Designing a minibinder against a PIN domain-containing protein

The target is a PIN domain-containing protein from Thermodesulfobacteriales.

Target sequence: MKSLVVVDTNVIIRYLIGDHPEHFEKARTFWEQVKLGKVQAFIPESVLAETVYVLLKVYGVPKEKAVEKLSQLLDYKGLEGELAVYREALVLFGARKVDIVDAIVLAWGNVKGYRPFSFDRDVARN

Starting binder sequence: QSDEREIRALERYLQKLLNDDPDDEDNRKEAKKVLKKAKKLYKENGGKDDEEYKNYIKRIEKILQ

Predicted complex (target, then binder):
């Protein structure tokens, strides 16, 4: 089996923002390989959440644009993992006034049929 | 809660930038931007500007100078 690359936040940010020309070219080359399915990659849930926070709070990317860009990335052929959960989390995050971590909790419930248990009103109510 | 998560995420990302190539000018520029945003977010959400925090920020700013 081909080796799986575990992606860190800066690899995603360098690609989507492009503030570092040398790192952008390396990230672009990597992500193009993932897009074509030539490289298999995994984005940990914590990295997905961190990427959302950085896009919004550091780079001022509008919420809707961040959801769009990350959803497109999740369609790359070489991405592995619980992608249905991630896609649902981004849908919930974009459609509701919830934090991305809470959206992930809700997404596990929606996709897997798990029952969320939370003291957070935004999670418990939906 | 979510404010705390956001602050910690920016601080973690900043740490990665500091651990990356510290002599790279583009990397230093990005790290300075992240630090500025992290400090702003910390203050806006009631963060204590105590000596521990001030020393932490001073240390990072020294690295980035």
């Amino acid at each position: 089996m081909k080796s799986l690359v575990v992606v860190d936040t800066n690899v995603i940010i360098r690609y989507l923002i492009g503030d570092h020309p040398e790192h952008f070219e390396k990230a672009r080359t990597f992500w193009e390989q993932v897009k074509l399915g030539k490289v298999q990659a995994f984005i940990p849930e914590s990295v997905l959440a961190e990427t959302v926070y950085v896009l919004l709070k550091v780079y001022g990317v509008p919420k809707e644009k961040a959801v769009e860009k990350l959803s497109q990335l999740l369609d790359y052929k070489g991405l592995e993992g619980e992608l249905a959960v991630y896609r649902e989390a981004l849908v919930l995050f974009g459609a509701r006034k919830v934090d991305i971590v809470d959206a992930i909790v809700l997404a596990w419930g929606n996709v897997k049929g798990y029952r969320p248990f939370s003291f957070d009103r935004d999670v418990a109510r939906n | 809660q979510s404010d705390e998560r956001e602050i910690r995420a920016l601080e973690r990302y900043l740490q990665k930038l500091l651990n990356d190539d510290p002599d790279d000018e583009d990397n230093r520029k990005e790290a300075k931007k992240v630090l500025k945003k992290a400090k702003k977010l910390y203050k806006e959400n009631g963060g204590k500007d105590d000596e521990e925090y001030k020393n932490y920020i001073k240390r990072i700013e020294k690295i980035l100078q």

Every structure and binding outcome here is a prediction from a modelled interface, not a measurement.

1. What happens with L17Y and K37W? The binder's L17, in helix 1, grazes target R14, while K37, in helix 2, brushes target K57 and V58. The pair is predicted to be very harmful, and the starting design remains the running best. The variant cannot be placed reliably on the target, so its contacts are unknown. One or both aromatic rings may be too bulky.

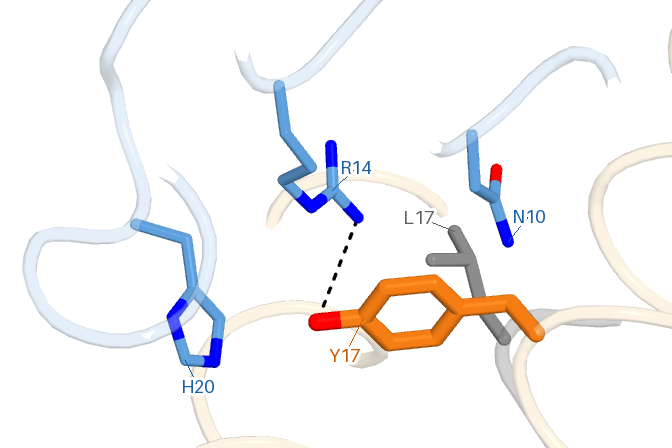
L17Y near target N10, R14 and H20, with the old side chain gray, the new one orange and target residues blue. In every panel, a dashed line is a polar contact in that particular model; some don't hold up in repeat predictions, and the text doesn't count them.

2. How does the design fare with D20E and E30I? Binder D20, in helix 1, only skims target R14 and H23; E30, in helix 2, forms a salt bridge with target R14 and a hydrogen bond to Y59. The modelled interface improves greatly, and both substitutions carry forward. E20 hydrogen-bonds to target N10, I30 rests against target D19 and H20, and binder Y13 gains hydrogen bonds to target N10 and R14. Glutamate's longer reach may help, as may removing a negative charge near target D19.

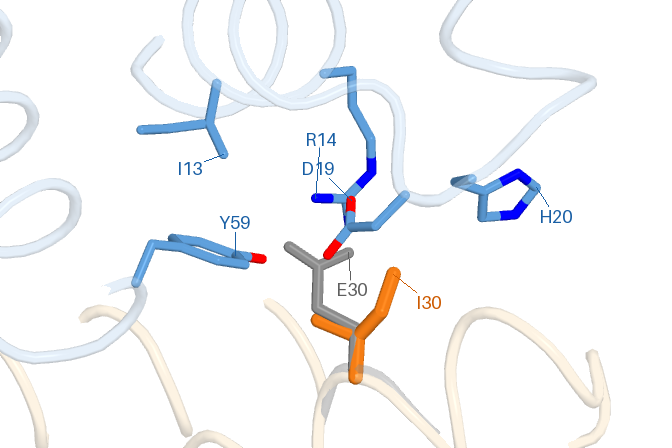
E30I among target I13, R14, D19, H20 and Y59.

3. What do Y13I and N27M do? In helix 1, binder Y13 lies against target T9, N10 and V54 and hydrogen-bonds to N10 and R14. N27, in helix 2, lightly meets target R14, H20 and H23. The modelled interface deteriorates sharply from the running best. I13 retains target T9 and V54 but loses the hydrogen bonds, a likely cost, and M27 merely grazes target D19.

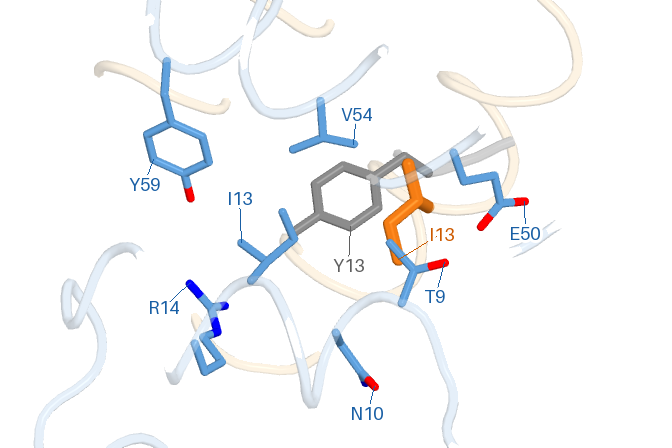
Y13I with surrounding target residues, including T9, N10, R14 and V54.

4. What about R12H with Y13W? Binder R12, in helix 1, forms a salt bridge with target E50, next to Y13 and its hydrogen bonds to target N10 and R14. These substitutions are predicted to be very harmful and are dropped. H12 hydrogen-bonds to target E50 without the salt bridge, and W13 covers target T9, N10, I13 and V54 without hydrogen bonds. Packing alone probably cannot replace the lost polar interactions.

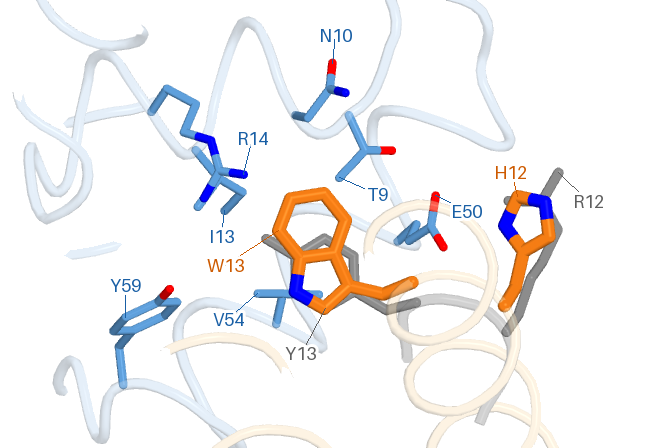
Y13W and R12H near target N10, I13, R14, E50 and V54.

5. Does N27H alone make a difference? Binder N27 has only glancing contact with target R14, H20 and H23. The modelled interface deteriorates, so the running best stands. H27 just brushes target H20, and such faint contacts do not explain the loss.

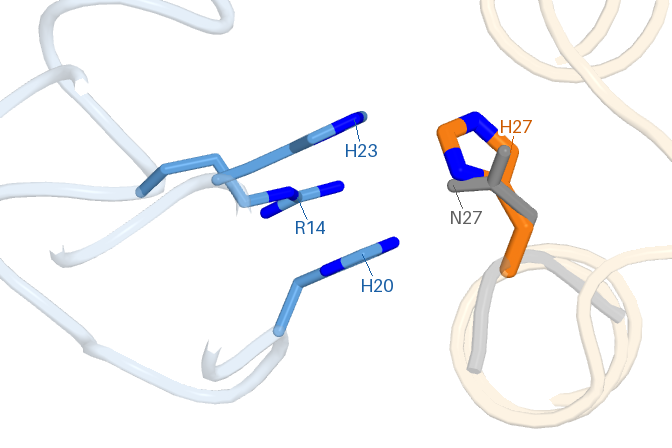
N27H beside target R14, H20 and H23.

6. What follows from S2G and V34I? Binder S2, in the opening loop, sits against target D99, and V34, in helix 2, against target V58. The combination is predicted to be strongly harmful and is set aside. G2 hardly reaches the target. I34 still meets target V58, but binder L10 loses that contact, and Y13 loses its hydrogen bond to target R14. A more flexible end or a bulkier position 34 may shift the binder.

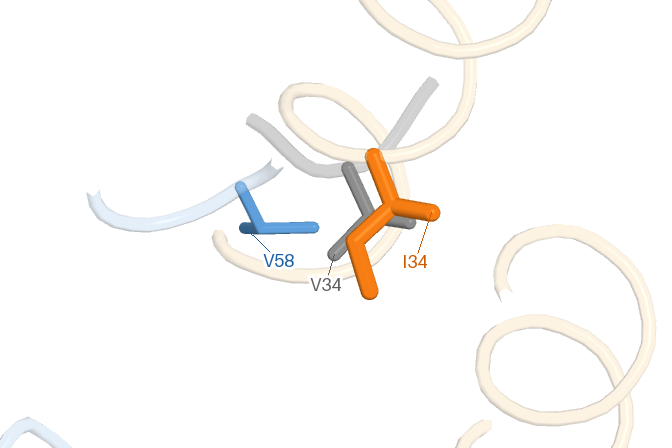
V34I next to target V58.

7. How do E52K and I60V affect the design? Both positions lie in the binder's helix 3, with no lasting target contact. The pair is predicted to be harmless, performing about the same as the running best, which stays. Neither new residue engages the target, probably why even a charge reversal matters little.

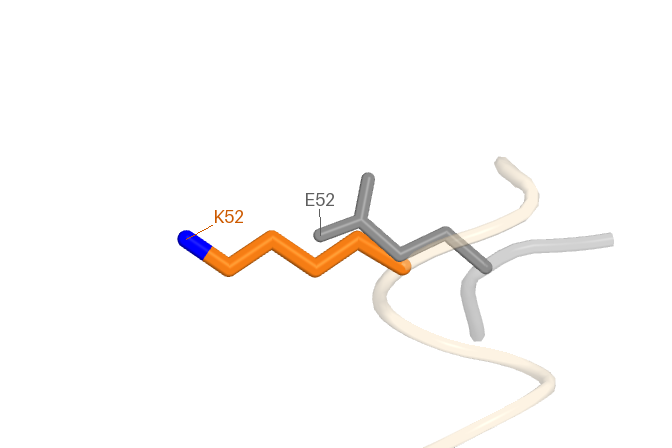
E52K, with no target residue near enough to draw.

8. Where do R5L and K37I lead? Binder R5, in helix 1, forms salt bridges with target D99 and D102 and leans on V101; K37 rests on target V58. The modelled interface deteriorates greatly, and neither substitution is kept. L5 meets target Y53 and V101, and I37 still touches target V58. Leucine cannot pair with the aspartates, which is the likeliest cost.

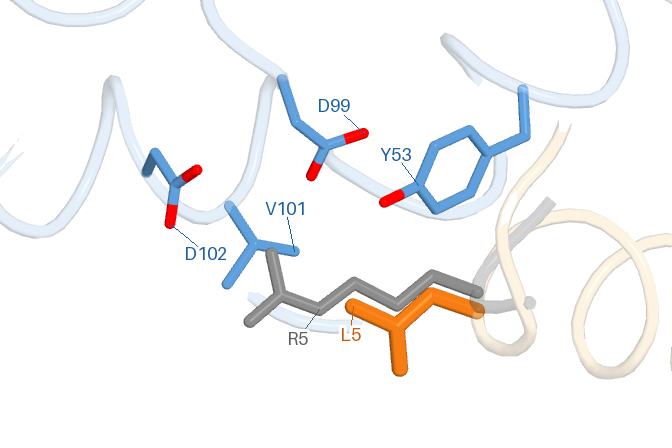
R5L with target Y53, D99, V101 and D102.

9. What is the effect of R5H and R12N? These binder arginines pair with the target's acids, R5 with D99 and D102, and R12 with E50. Compared with the running best, the change is predicted to be very harmful. H5 lies against target Y53, while N12 scarcely reaches target E50. Shorter, largely neutral side chains seem poorly suited to this acidic surface.

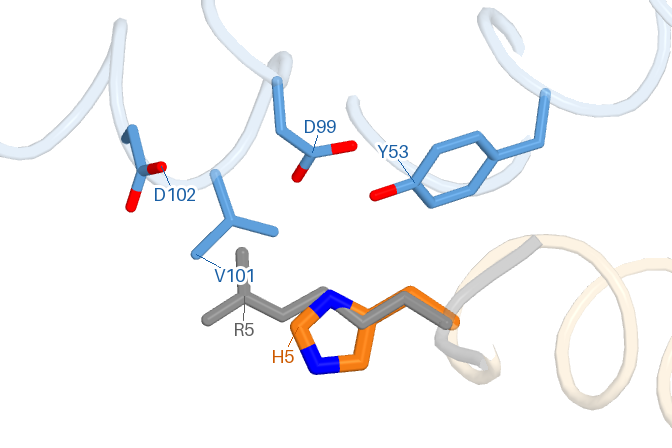
R5H near target Y53, D99, V101 and D102.

10. How do K33M and V34T play out? These neighbours in the binder's helix 2 touch target Y59 and V58, respectively. The modelled interface improves, making this design the running best. M33 stays on target Y59, while T34 only skims V58. Binder Y13 gains packing with target I13 and V58, though it loses T9 and its hydrogen bond to N10. Methionine may suit the aromatic ring better than lysine does, but neither substitution can be credited alone.

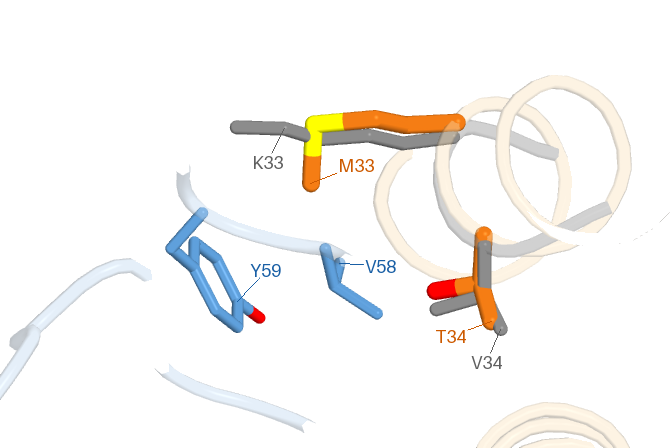
K33M and V34T beside target V58 and Y59.

11. What comes of S2L and D24R? Both sit in binder loops: S2 touches target D99, and D24 hydrogen-bonds to target H20 near the similarly charged E22. The pair is predicted to be very harmful and is discarded. R24 forms a salt bridge with target E22 but gives up the H20 bond, and L2 has no steady contact. The new charge pair apparently cannot offset what is lost.

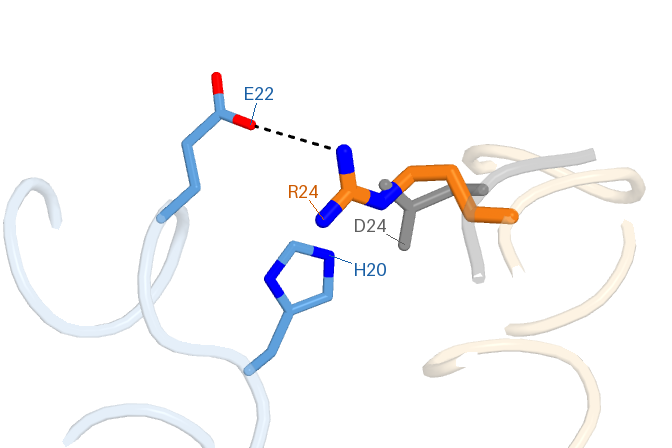
D24R with target H20 and E22.

12. What does E6W do by itself? Binder E6, in helix 1, lies against target Y53 and K57. The modelled interface deteriorates markedly, so E6 stays. W6 touches the same residues, leaving no clear explanation in the contacts. A negative charge may be useful near target K57, or tryptophan may be too large.

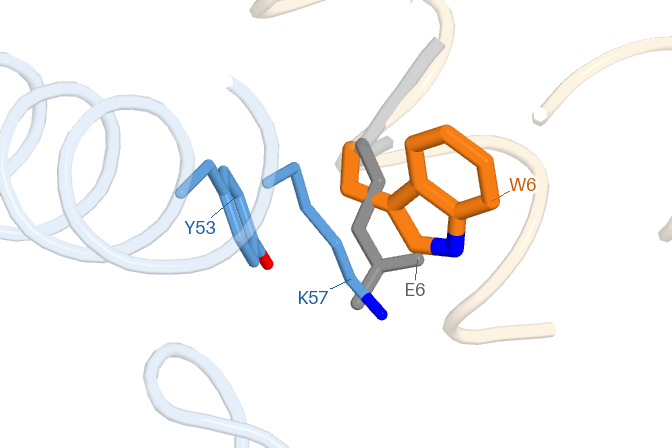
E6W beside target Y53 and K57.

13. How about E6N with D24I? Binder E6 contacts target Y53 and K57, and D24 hydrogen-bonds to target H20. Together the substitutions are predicted to be very harmful, and the running best holds. N6 keeps its neighbours, but I24 loses steady target contact, and binder Y13 trades its hydrogen bond to target R14 for one to N10. Losing the H20 bond, as with D24R, plausibly contributes.

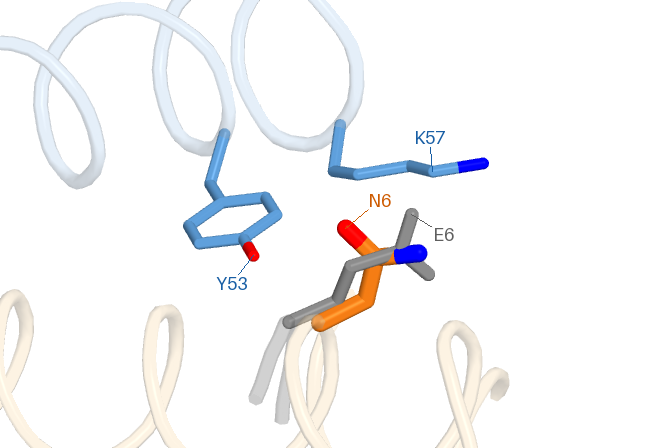
E6N near target Y53 and K57.

14. What changes with R12G and I30R? Binder R12 pairs with target E50, and I30 rests against target D19. The modelled interface deteriorates steeply, and the design is dropped. R30 gains a salt bridge with target D19 and a hydrogen bond to Y59, but G12 hardly meets target E50. The lost charge pair, along with glycine's tendency to loosen helices, may outweigh the gains.

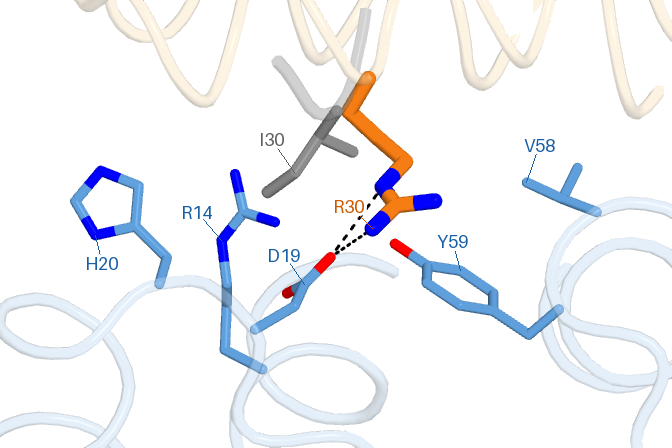
I30R among target R14, D19, H20, V58 and Y59.

15. How does the interface respond to E6D and I30K? Binder E6 sits against target Y53 and K57, and I30 against target D19. The pair is predicted to be very harmful relative to the running best. D6 forms a salt bridge with target K57 but leaves Y53 and lies near the negative D99. K30 moves to target V58 and Y59. Repulsion and disturbed packing may both contribute, since binder L10 also loses target V58.

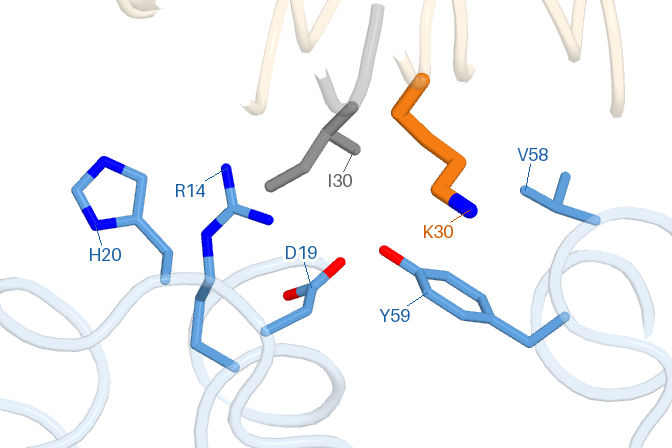
I30K with target R14, D19, H20, V58 and Y59.

16. What do L10F and L17K bring? In helix 1, binder L10 nestles against target K57 and V58, while L17 grazes target N10 and R14. The modelled interface deteriorates severely, leaving the running best unchanged. No dependable binding arrangement emerges, so any reason is tentative: phenylalanine may crowd the interface, or lysine may repel target R14.

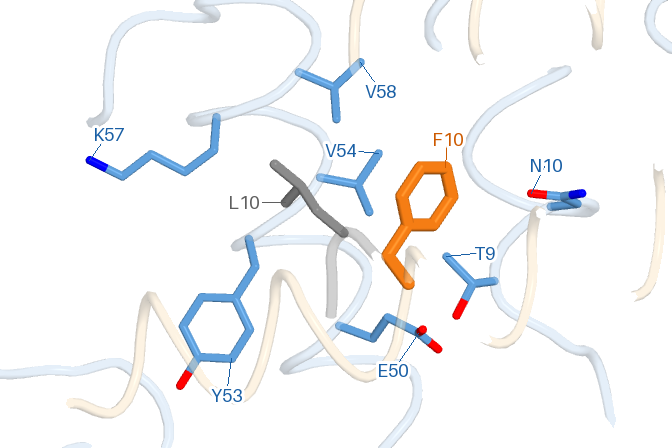
L10F laid onto the earlier design's pose, near target Y53, V54, K57 and V58.

17. What results from R5F and E20T? Binder R5 touches target Y53 and V101 and pairs with D99 and D102; E20 hydrogen-bonds to target N10. The substitutions are predicted to be harmful and are not kept. F5 preserves the packing without the salt bridges, and T20 loses its hydrogen bond, only brushing target H23. Either polar loss could be responsible.

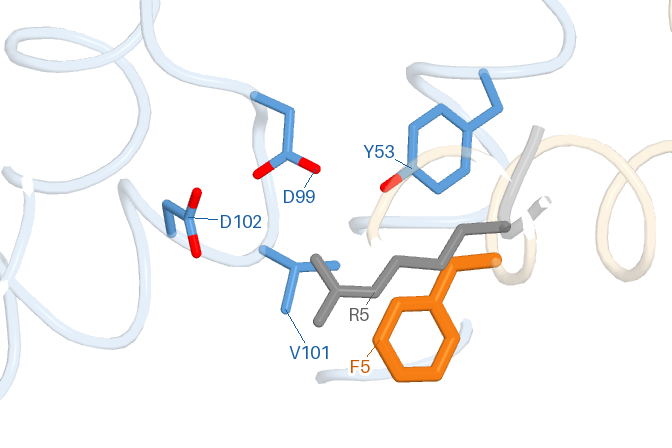
R5F beside target Y53, D99, V101 and D102.

18. What happens with L17I? Binder L17 makes only light contact with target N10 and R14. The substitution is predicted to be helpful and joins the running best. I17 grazes the same residues, so the contacts do not explain the gain; its different branching may fit the space better.

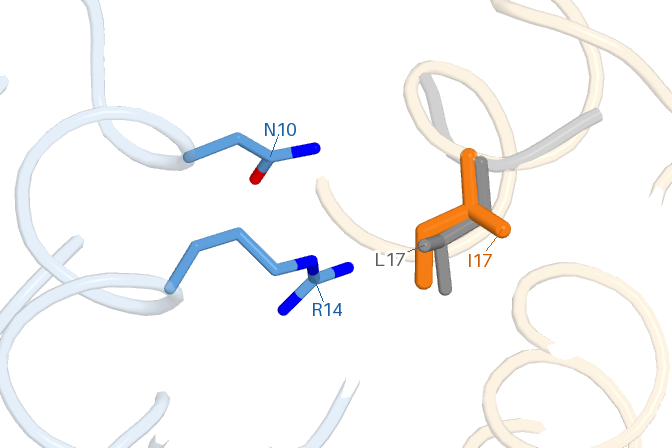
L17I near target N10 and R14.

The best design overall carries L17I, D20E, E30I, K33M and V34T. Its interface is modelled with confidence and is predicted to be far better than the starting one.

Final binder sequence: QSDEREIRALERYLQKILNEDPDDEDNRKIAKMTLKKAKKLYKENGGKDDEEYKNYIKRIEKILQ

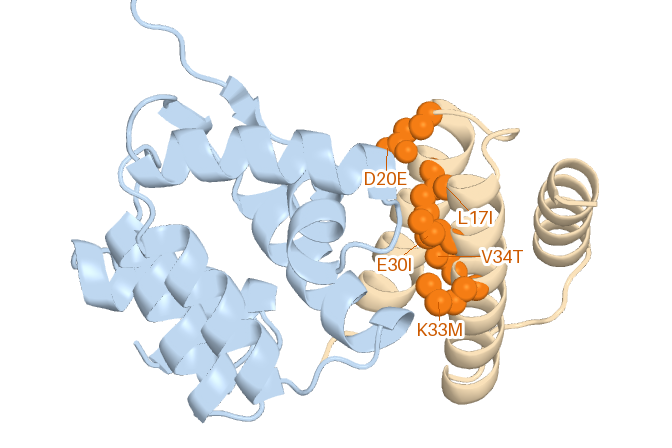
The whole final complex, with the target pale blue, the binder pale orange and side chains that differ from the start as orange spheres.

The predictions favor a binder whose helix 1 carries most of the interface. Long, positive side chains at positions 5 and 12 pair with target D99, D102 and E50. Tyrosine at 13 both packs against target N10, I13, V54, V58 and Y59 and hydrogen-bonds to R14 and Y59. Binder E6, A9 and L10 cover the target's Y53, K57 and V58. Single substitutions support glutamate over tryptophan at 6, isoleucine over leucine at 17, and asparagine over histidine at 27; the other preferences are inferred from contacts and paired changes.

Further along the binder, the predictions favor glutamate at 20 reaching target N10, aspartate at 24 bonding to target H20, and nonpolar side chains at 30 and 33 against target D19 and Y59. They disfavor designs that replace R5, R12 or Y13, put large aromatics at 6, 10, 17 or 37, or place a charge at 30. A new salt bridge is no guarantee of a better modelled interface when established contacts are lost along the way.